The starting design is a 66-residue minibinder that rests its second and third helices against immunity protein Imm1, mostly on the target's strands.

Target sequence: MTDLLELTGFHVDDVPDVDAFVARVREFAAQGLEVGHFWVIAAGPKDVRAADHVELEFGISDKPGVGVLAFGQGDEHYVPAHGTNEDEVEYMLGGLHPSYLPAKAEVPLEDVYAGLDQFLHTQRCPVVLDWIQVSG

Starting sequence: LVEEANRLLDILGELIEEKKVNFPMYYKFYMRLKEISKELRKQGFNEEAKKIEARMRKLRWEFIRQ

Structure prediction before any mutation:
Amino acid sequence: MTDLLELTGFHVDDVPDVDAFVARVREFAAQGLEVGHFWVIAAGPKDVRAADHVELEFGISDKPGVGVLAFGQGDEHYVPAHGTNEDEVEYMLGGLHPSYLPAKAEVPLEDVYAGLDQFLHTQRCPVVLDWIQVSG
Amino acid sequence: LVEEANRLLDILGELIEEKKVNFPMYYKFYMRLKEISKELRKQGFNEEAKKIEARMRKLRWEFIRQ
Repeated sequence: MTDLLELTGFHVDDVPDVDAFVARVREFAAQGLEVGHFWVIAAGPKDVRAADHVELEFGISDKPGVGVLAFGQGDEHYVPAHGTNEDEVEYMLGGLHPSYLPAKAEVPLEDVYAGLDQFLHTQRCPVVLDWIQVSG
Repeated sequence: LVEEANRLLDILGELIEEKKVNFPMYYKFYMRLKEISKELRKQGFNEEAKKIEARMRKLRWEFIRQ
């Protein structure tokens, strides 16, 4: 089985077993990281121009117990209402290059796991969290 | 700023479509576009920044799926 965490992003159709994938993400986080990492999961049509193409950004911080979530659809970009970072934060996109996640993208890792699990099952913005639009 | 961002997005999009972009090139576009979007939001041009950021995410996906 290809380890999806070695990629920068993938489609929900590439995840054959949601529970196993979320467990893999927990295992990856438990090893501890020197730098935060994030990935992009797409759902819906693979054509980025399609109105129902959506993307979840999920990641694991180098800070213990912290990760990131953000959600995109069309021109809209959302972050958790209870996110803790005041300013954008730097995470490596799948290990390739630094990128910046918006303010409030950082949440407890358990929220990352819950949001990830729900997105992979429903392919919609995870309702287990409250979301607000990116403010800059 | 907006005109520059749109020009950069057009160029980057064309390079990605032609499969002529590598990570160092992509990163240079990304950083300048990020700088522009941040400045636009600082100046209160949130809708303009949102559109630029949305195009950046769309191109990110196109680059990723290569």

Helix 2 lays aromatic side chains along target Leu96 to Tyr100 and pairs lysines with target Glu88. Helix 3 meets the target's acidic Glu55, Glu57, Asp75 and Glu76 and its nonpolar Phe10, Val40 and Leu93. All structures and binding effects described here are computed, not measured.

The first design makes the binder replacement Arg60→Lys in helix 3, where arginine forms salt bridges with target Glu55 and Glu57 and touches Val40 and Leu93. Predicted affinity stands far below that of the start. No reliable pose emerges. Lysine keeps the charge but probably cannot span both carboxylates as arginine does.

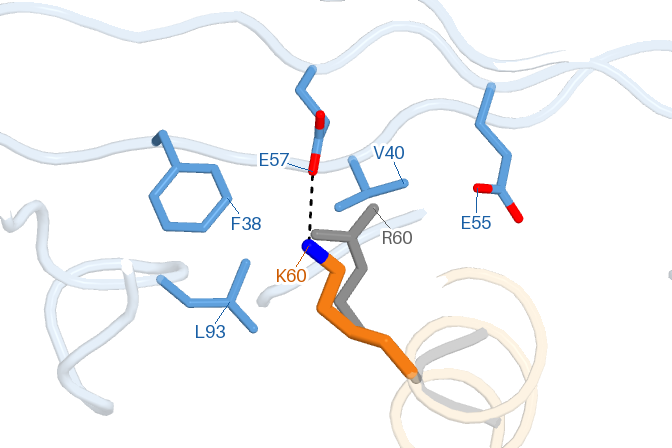
Arg60→Lys, with the old side chain gray, the new one orange, and target residues, including Glu55 and Glu57, blue. Each close-up shows one of several predicted models, with close polar atoms joined by dashes; the text goes by what most predictions agree on, which may be fewer bonds.

Arg57→Ser and Lys58→Val come together in helix 3. Arg57 hydrogen-bonds to target His77 and the Glu76 backbone, while Lys58 lies against target Val48. The pair is likely very detrimental to binding. The binder cannot be placed with confidence, and neither replacement can be blamed alone.

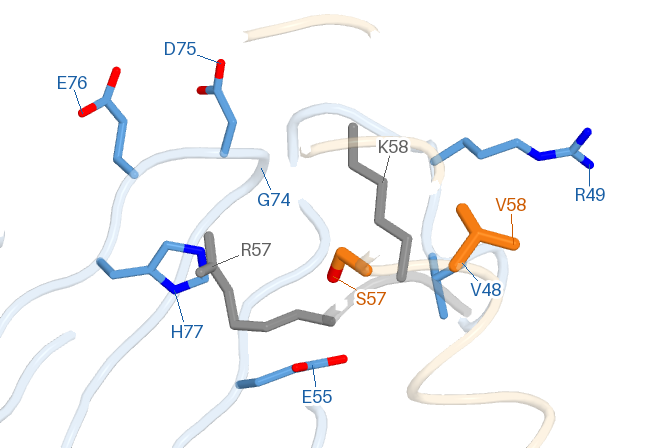
Arg57→Ser and Lys58→Val near target Val48, Glu76 and His77.

The Arg60→Met design alters the partner of target Glu55 and Glu57. It is predicted to be a much weaker binder than the start. Its placement is uncertain, and a long neutral chain appears to be no substitute beside these acids.

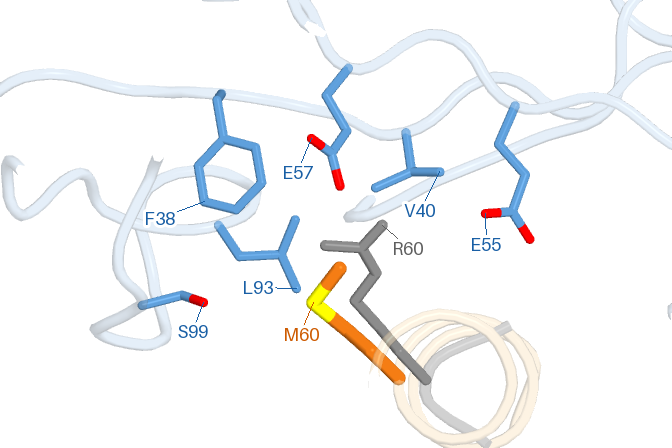
Arg60→Met near target Val40, Glu55, Glu57 and Leu93.

Lys34→Arg changes a helix 2 residue that pairs with target Glu88. Modelled affinity stands above that of the start, and the replacement is carried forward. Arg34 keeps the salt bridge and also reaches target Tyr100, suggesting that its flat guanidinium group serves both acid and ring.

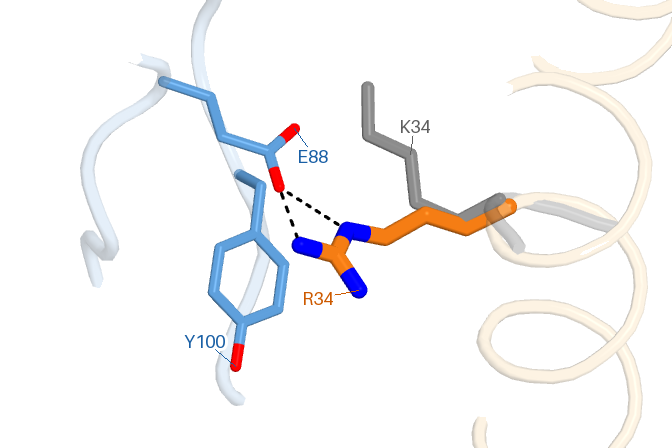
Lys34→Arg beside target Glu88 and Tyr100.

Arg57→Lys is combined with Arg65→Trp. In the best design so far, Arg57 hydrogen-bonds to target His77 and the Asp75 backbone, and Arg65 to the backbone of target Lys46. The combination is expected to harm binding greatly. It yields no dependable pose, and lost hydrogen bonds at either position could be responsible.

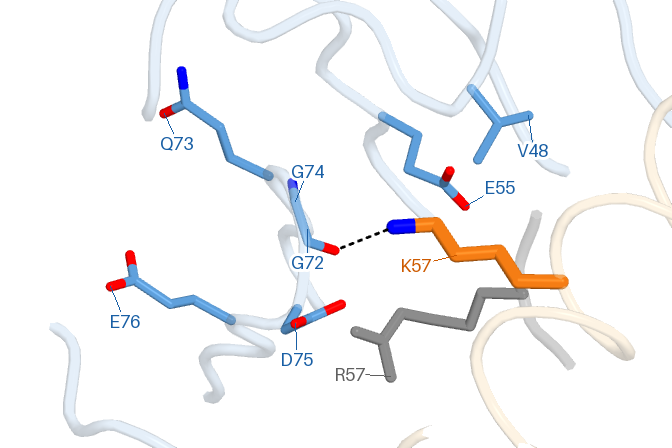
Arg57→Lys near target Gly74, Asp75 and Glu76.

The Lys58→Leu design replaces a lysine that touches target Val48 and now pairs with Asp75. It is predicted to bind about as well as the best design so far, and is set aside. Leucine loses the salt bridge but still meets Val48, while binder Glu62 sits near the like-charged target Asp47. That salt bridge seems to contribute little.

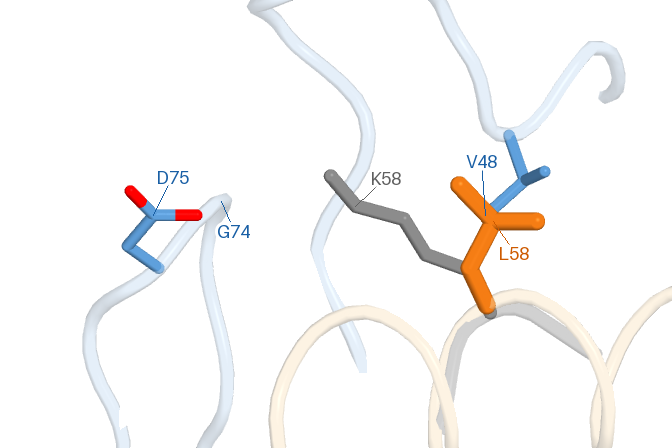
Lys58→Leu beside target Val48 and Asp75.

Arg60→Asn shortens the side chain that bridges target Glu55 and Glu57. Computed affinity falls far below that of the best design so far. No pose is trustworthy. As with lysine and methionine, the likely cause is that asparagine lacks arginine's combination of reach, charge and forked shape.

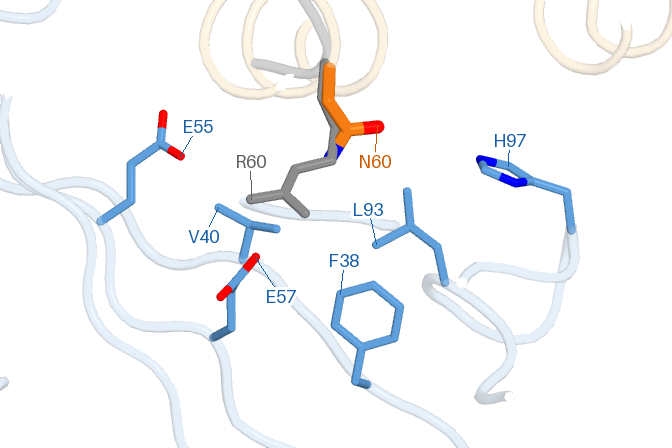
Arg60→Asn, laid onto the earlier design's pose, near target Glu55 and Glu57.

Ile64→Phe enlarges a residue near the end of helix 3 that touches target Thr8, Gly9 and Val40. It is likely neutral for binding and is not kept. The ring meets target Thr8, Leu93 and His97, and binder Trp61 gains contacts, but binder Phe23 and Arg60 lose some packing. Gains and losses may cancel.

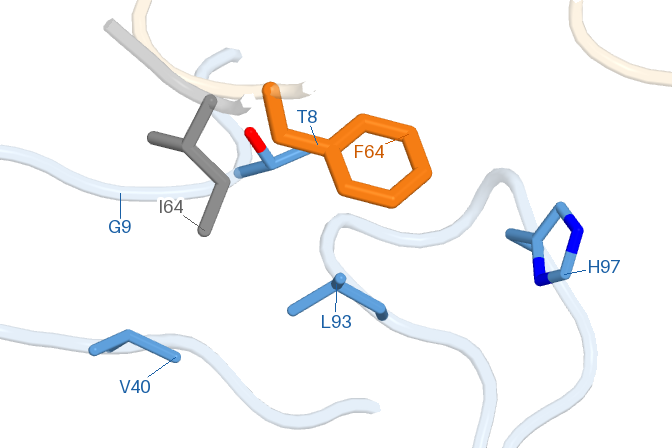
Ile64→Phe among target Thr8, Val40, Leu93 and His97.

The Tyr27→His design changes a helix 2 ring resting on target Pro98. It is the stronger predicted binder and becomes the best design so far. His27 still touches Pro98. Binder Phe23 trades target Leu96 for Pro98, binder Trp61 gains target Val40 but loses a hydrogen bond, and binder Tyr26 leaves target His97. The smaller ring may let the helices resettle, though these contacts offer no clear explanation.

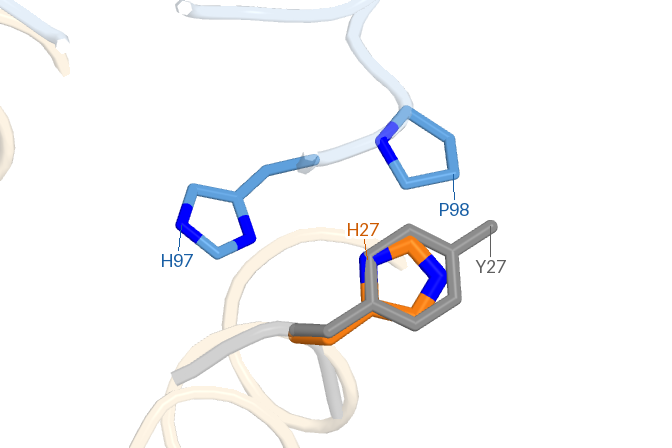
Tyr27→His beside target His97 and Pro98.

Arg57→Tyr replaces the hydrogen-bond donor to target His77 and the Glu76 backbone. Predicted affinity stands below that of the best design so far. Tyrosine lies against His77 without either bond, which probably explains the decline, and binder Arg60 loses touch with target Val40.

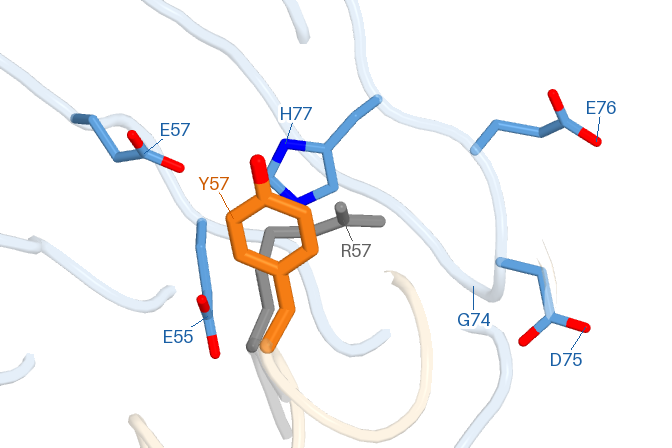
Arg57→Tyr near target Glu76 and His77.

Arg34→Ser trims the side chain that engages target Glu88 and Tyr100. It is likely detrimental to binding. Serine only grazes Tyr100 and forms no salt bridge, consistent with a need for length and charge here.

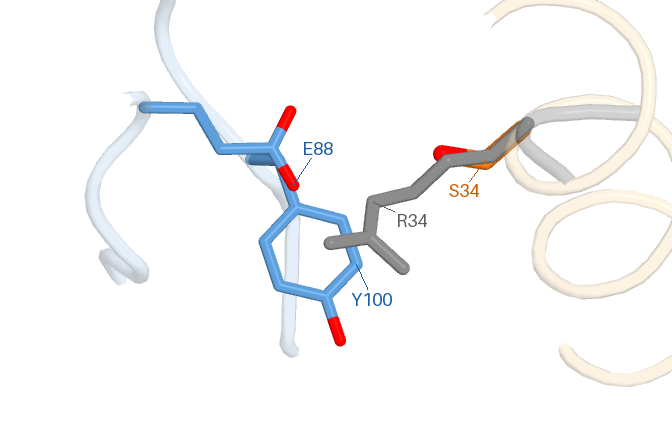
Arg34→Ser beside target Glu88 and Tyr100.

The Ile64→Met design changes a residue now touching target Thr8, Gly9, Val40 and Leu93. It is modelled as neither clearly stronger nor weaker, so isoleucine stays. Methionine retains Thr8 and Leu93, suggesting that this patch accepts several nonpolar shapes.

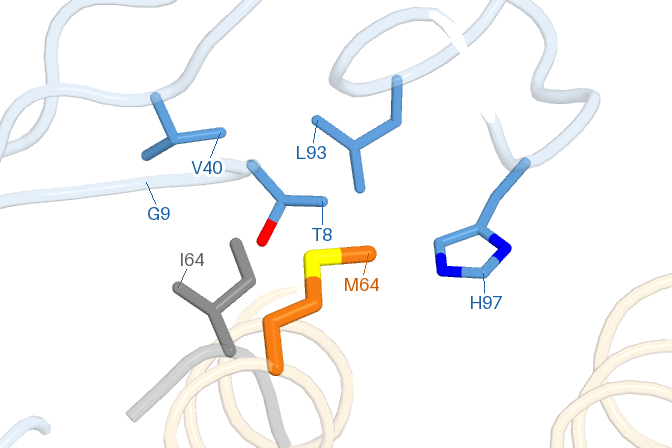
Ile64→Met among target Thr8, Gly9, Val40 and Leu93.

Arg34→His puts a ring where arginine meets target Glu88 and Tyr100. Expected affinity lies far below that of the best design so far. The binder finds no well-defined position. Histidine, short and mostly uncharged, probably cannot keep the salt bridge, though why it fares worse than serine is unclear.

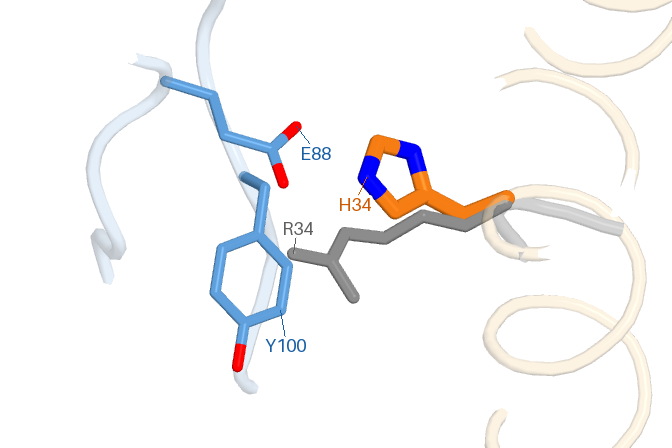
Arg34→His, laid onto the earlier design's pose, beside target Glu88 and Tyr100.

Asn46→His alters a helix 3 residue that just brushes target Gly136. It is likely neutral for binding and is not adopted. Histidine makes no lasting target contact, so little seems to depend on this peripheral position.

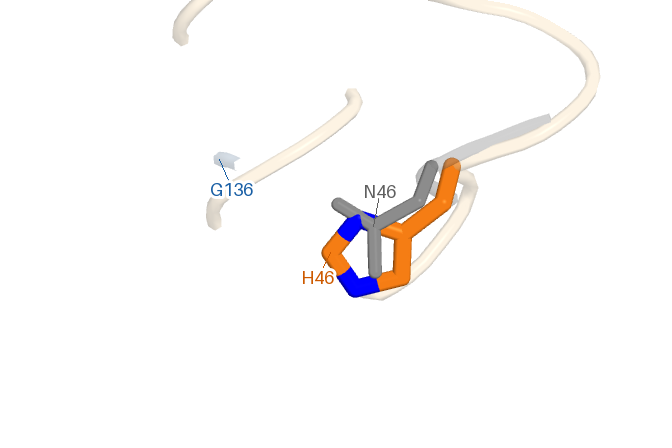
Asn46→His near target Gly136.

The next design combines Phe23→Leu with Ile64→Phe. Phe23 touches target His97 and Pro98, and Ile64 touches target Thr8, Gly9, Val40 and Leu93. The variant is predicted to bind more strongly than the best design so far, and both replacements are carried forward. Binder Leu23, Tyr26, His27 and Phe64 now surround target His97, with His27 leaving Pro98 to hydrogen-bond to it, although binder Arg60 loses some packing. This enclosure may explain the gain. Phe64 alone appeared neutral in a design with Tyr27, so the credit cannot be assigned to either replacement.

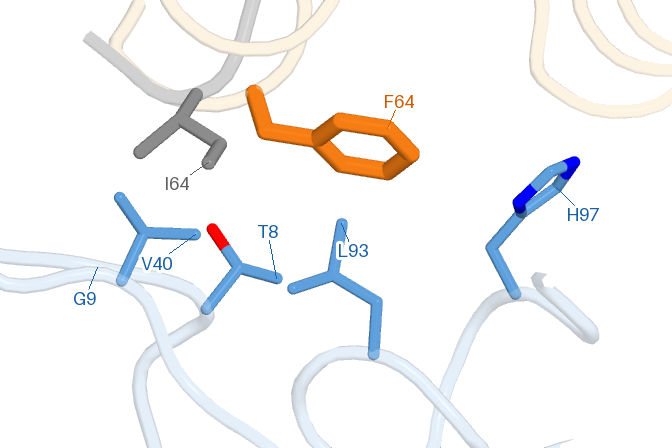
Ile64→Phe among target Thr8, Leu93 and His97.

Arg57→Glu and Glu62→Tyr change, respectively, a hydrogen-bond partner of target His77 and a neighbor of target Val48. Computed affinity stands far below that of the best design so far. No convincing pose results. Binder Glu57 may be repelled by target Asp75 and Glu76, but its effect is not separable from that of Tyr62.

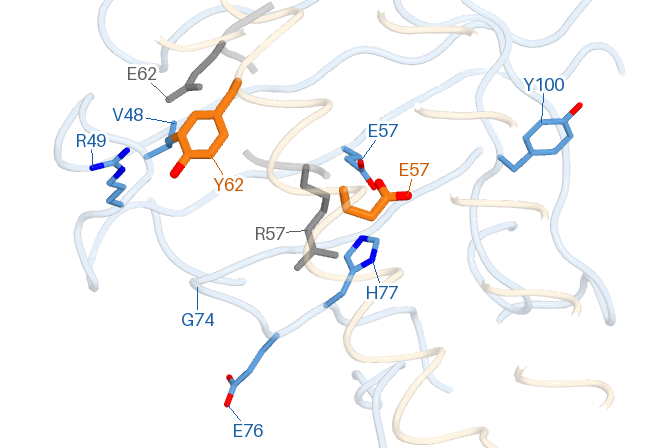
Arg57→Glu and Glu62→Tyr near target Val48, Glu76 and His77.

His27→Tyr accompanies Arg41→Ile in helix 2. His27 hydrogen-bonds to target His97, and Arg41 lies against target Ser135 and Gly136. Together they are likely very detrimental to binding. Tyr27 touches target His97 and Pro98 without the hydrogen bond, Ile41 keeps only Gly136, and binder Lys38 loses packing against target Glu88. These losses apparently outweigh a new salt bridge between binder Arg65 and target Asp14.

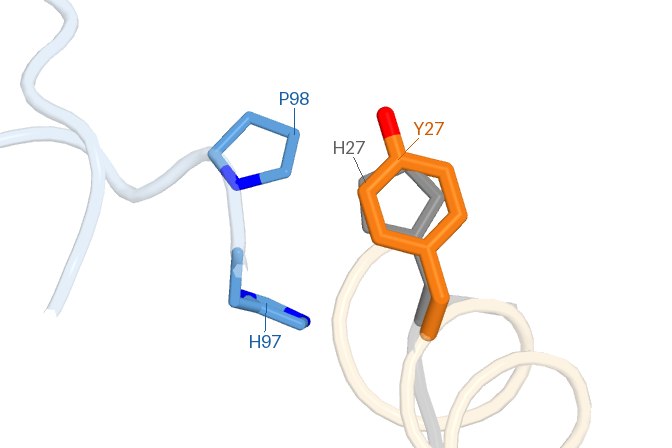
His27→Tyr beside target His97 and Pro98.

Lys58→Val is paired with Trp61→Val. Both original residues touch target Val48, and the tryptophan also covers target Gly9, Phe10, Val40 and Ala42. This design is predicted to bind about as strongly as the best design so far and is not kept. Val61 reaches only Val48, but Val58 adds target Arg49, which also forms a salt bridge with binder Glu62. These gains may offset the lost ring.

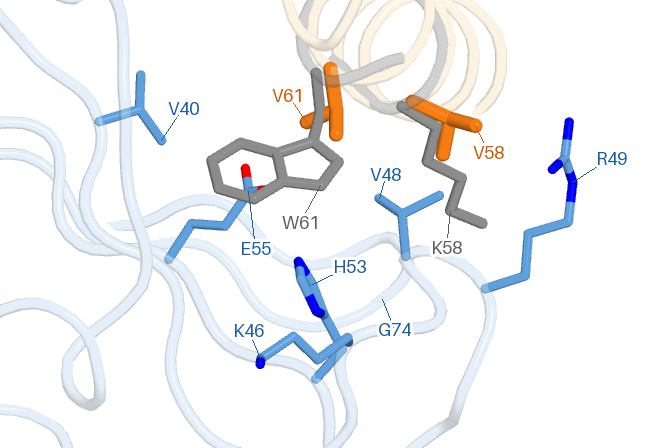
Trp61→Val and Lys58→Val near target Val40, Val48 and Arg49.

The best design overall carries Phe23→Leu, Tyr27→His, Lys34→Arg and Ile64→Phe. Its predicted binding is far better than that of the start, and its interface is modelled with confidence.

Final sequence: LVEEANRLLDILGELIEEKKVNLPMYHKFYMRLREISKELRKQGFNEEAKKIEARMRKLRWEFFRQ

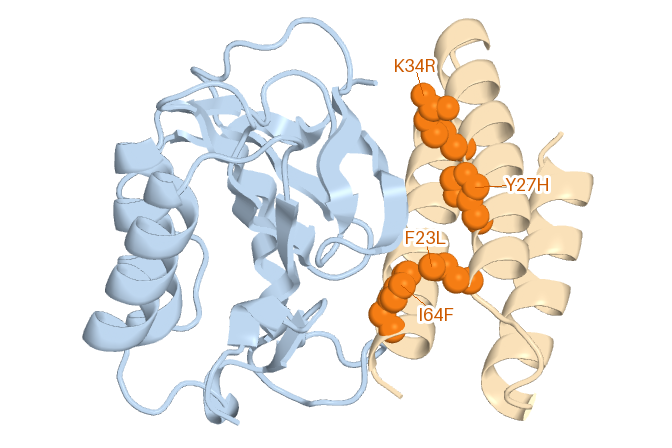
The final complex, with the target pale blue, the binder pale orange, and side chains that differ from the start as orange spheres.

Against Imm1, the predictions favor arginine at three binder positions: 60 for target Glu55 and Glu57, 57 for target His77, and 34 for target Glu88 and Tyr100. They also favor enclosing target His97 with a hydrogen-bonding histidine at 27 and the nonpolar pair Leu23 and Phe64. Binder Tyr30, Lys38 and Lys50 make further contacts but are untested. Positions 46 and 58 appear tolerant, 64 accepts several nonpolar side chains, and Trp61 can give way to valine, at least alongside Val58. The changes to avoid are shorter or uncharged residues at the three arginine positions, including even lysine at 60, and the joint loss of His27 and Arg41.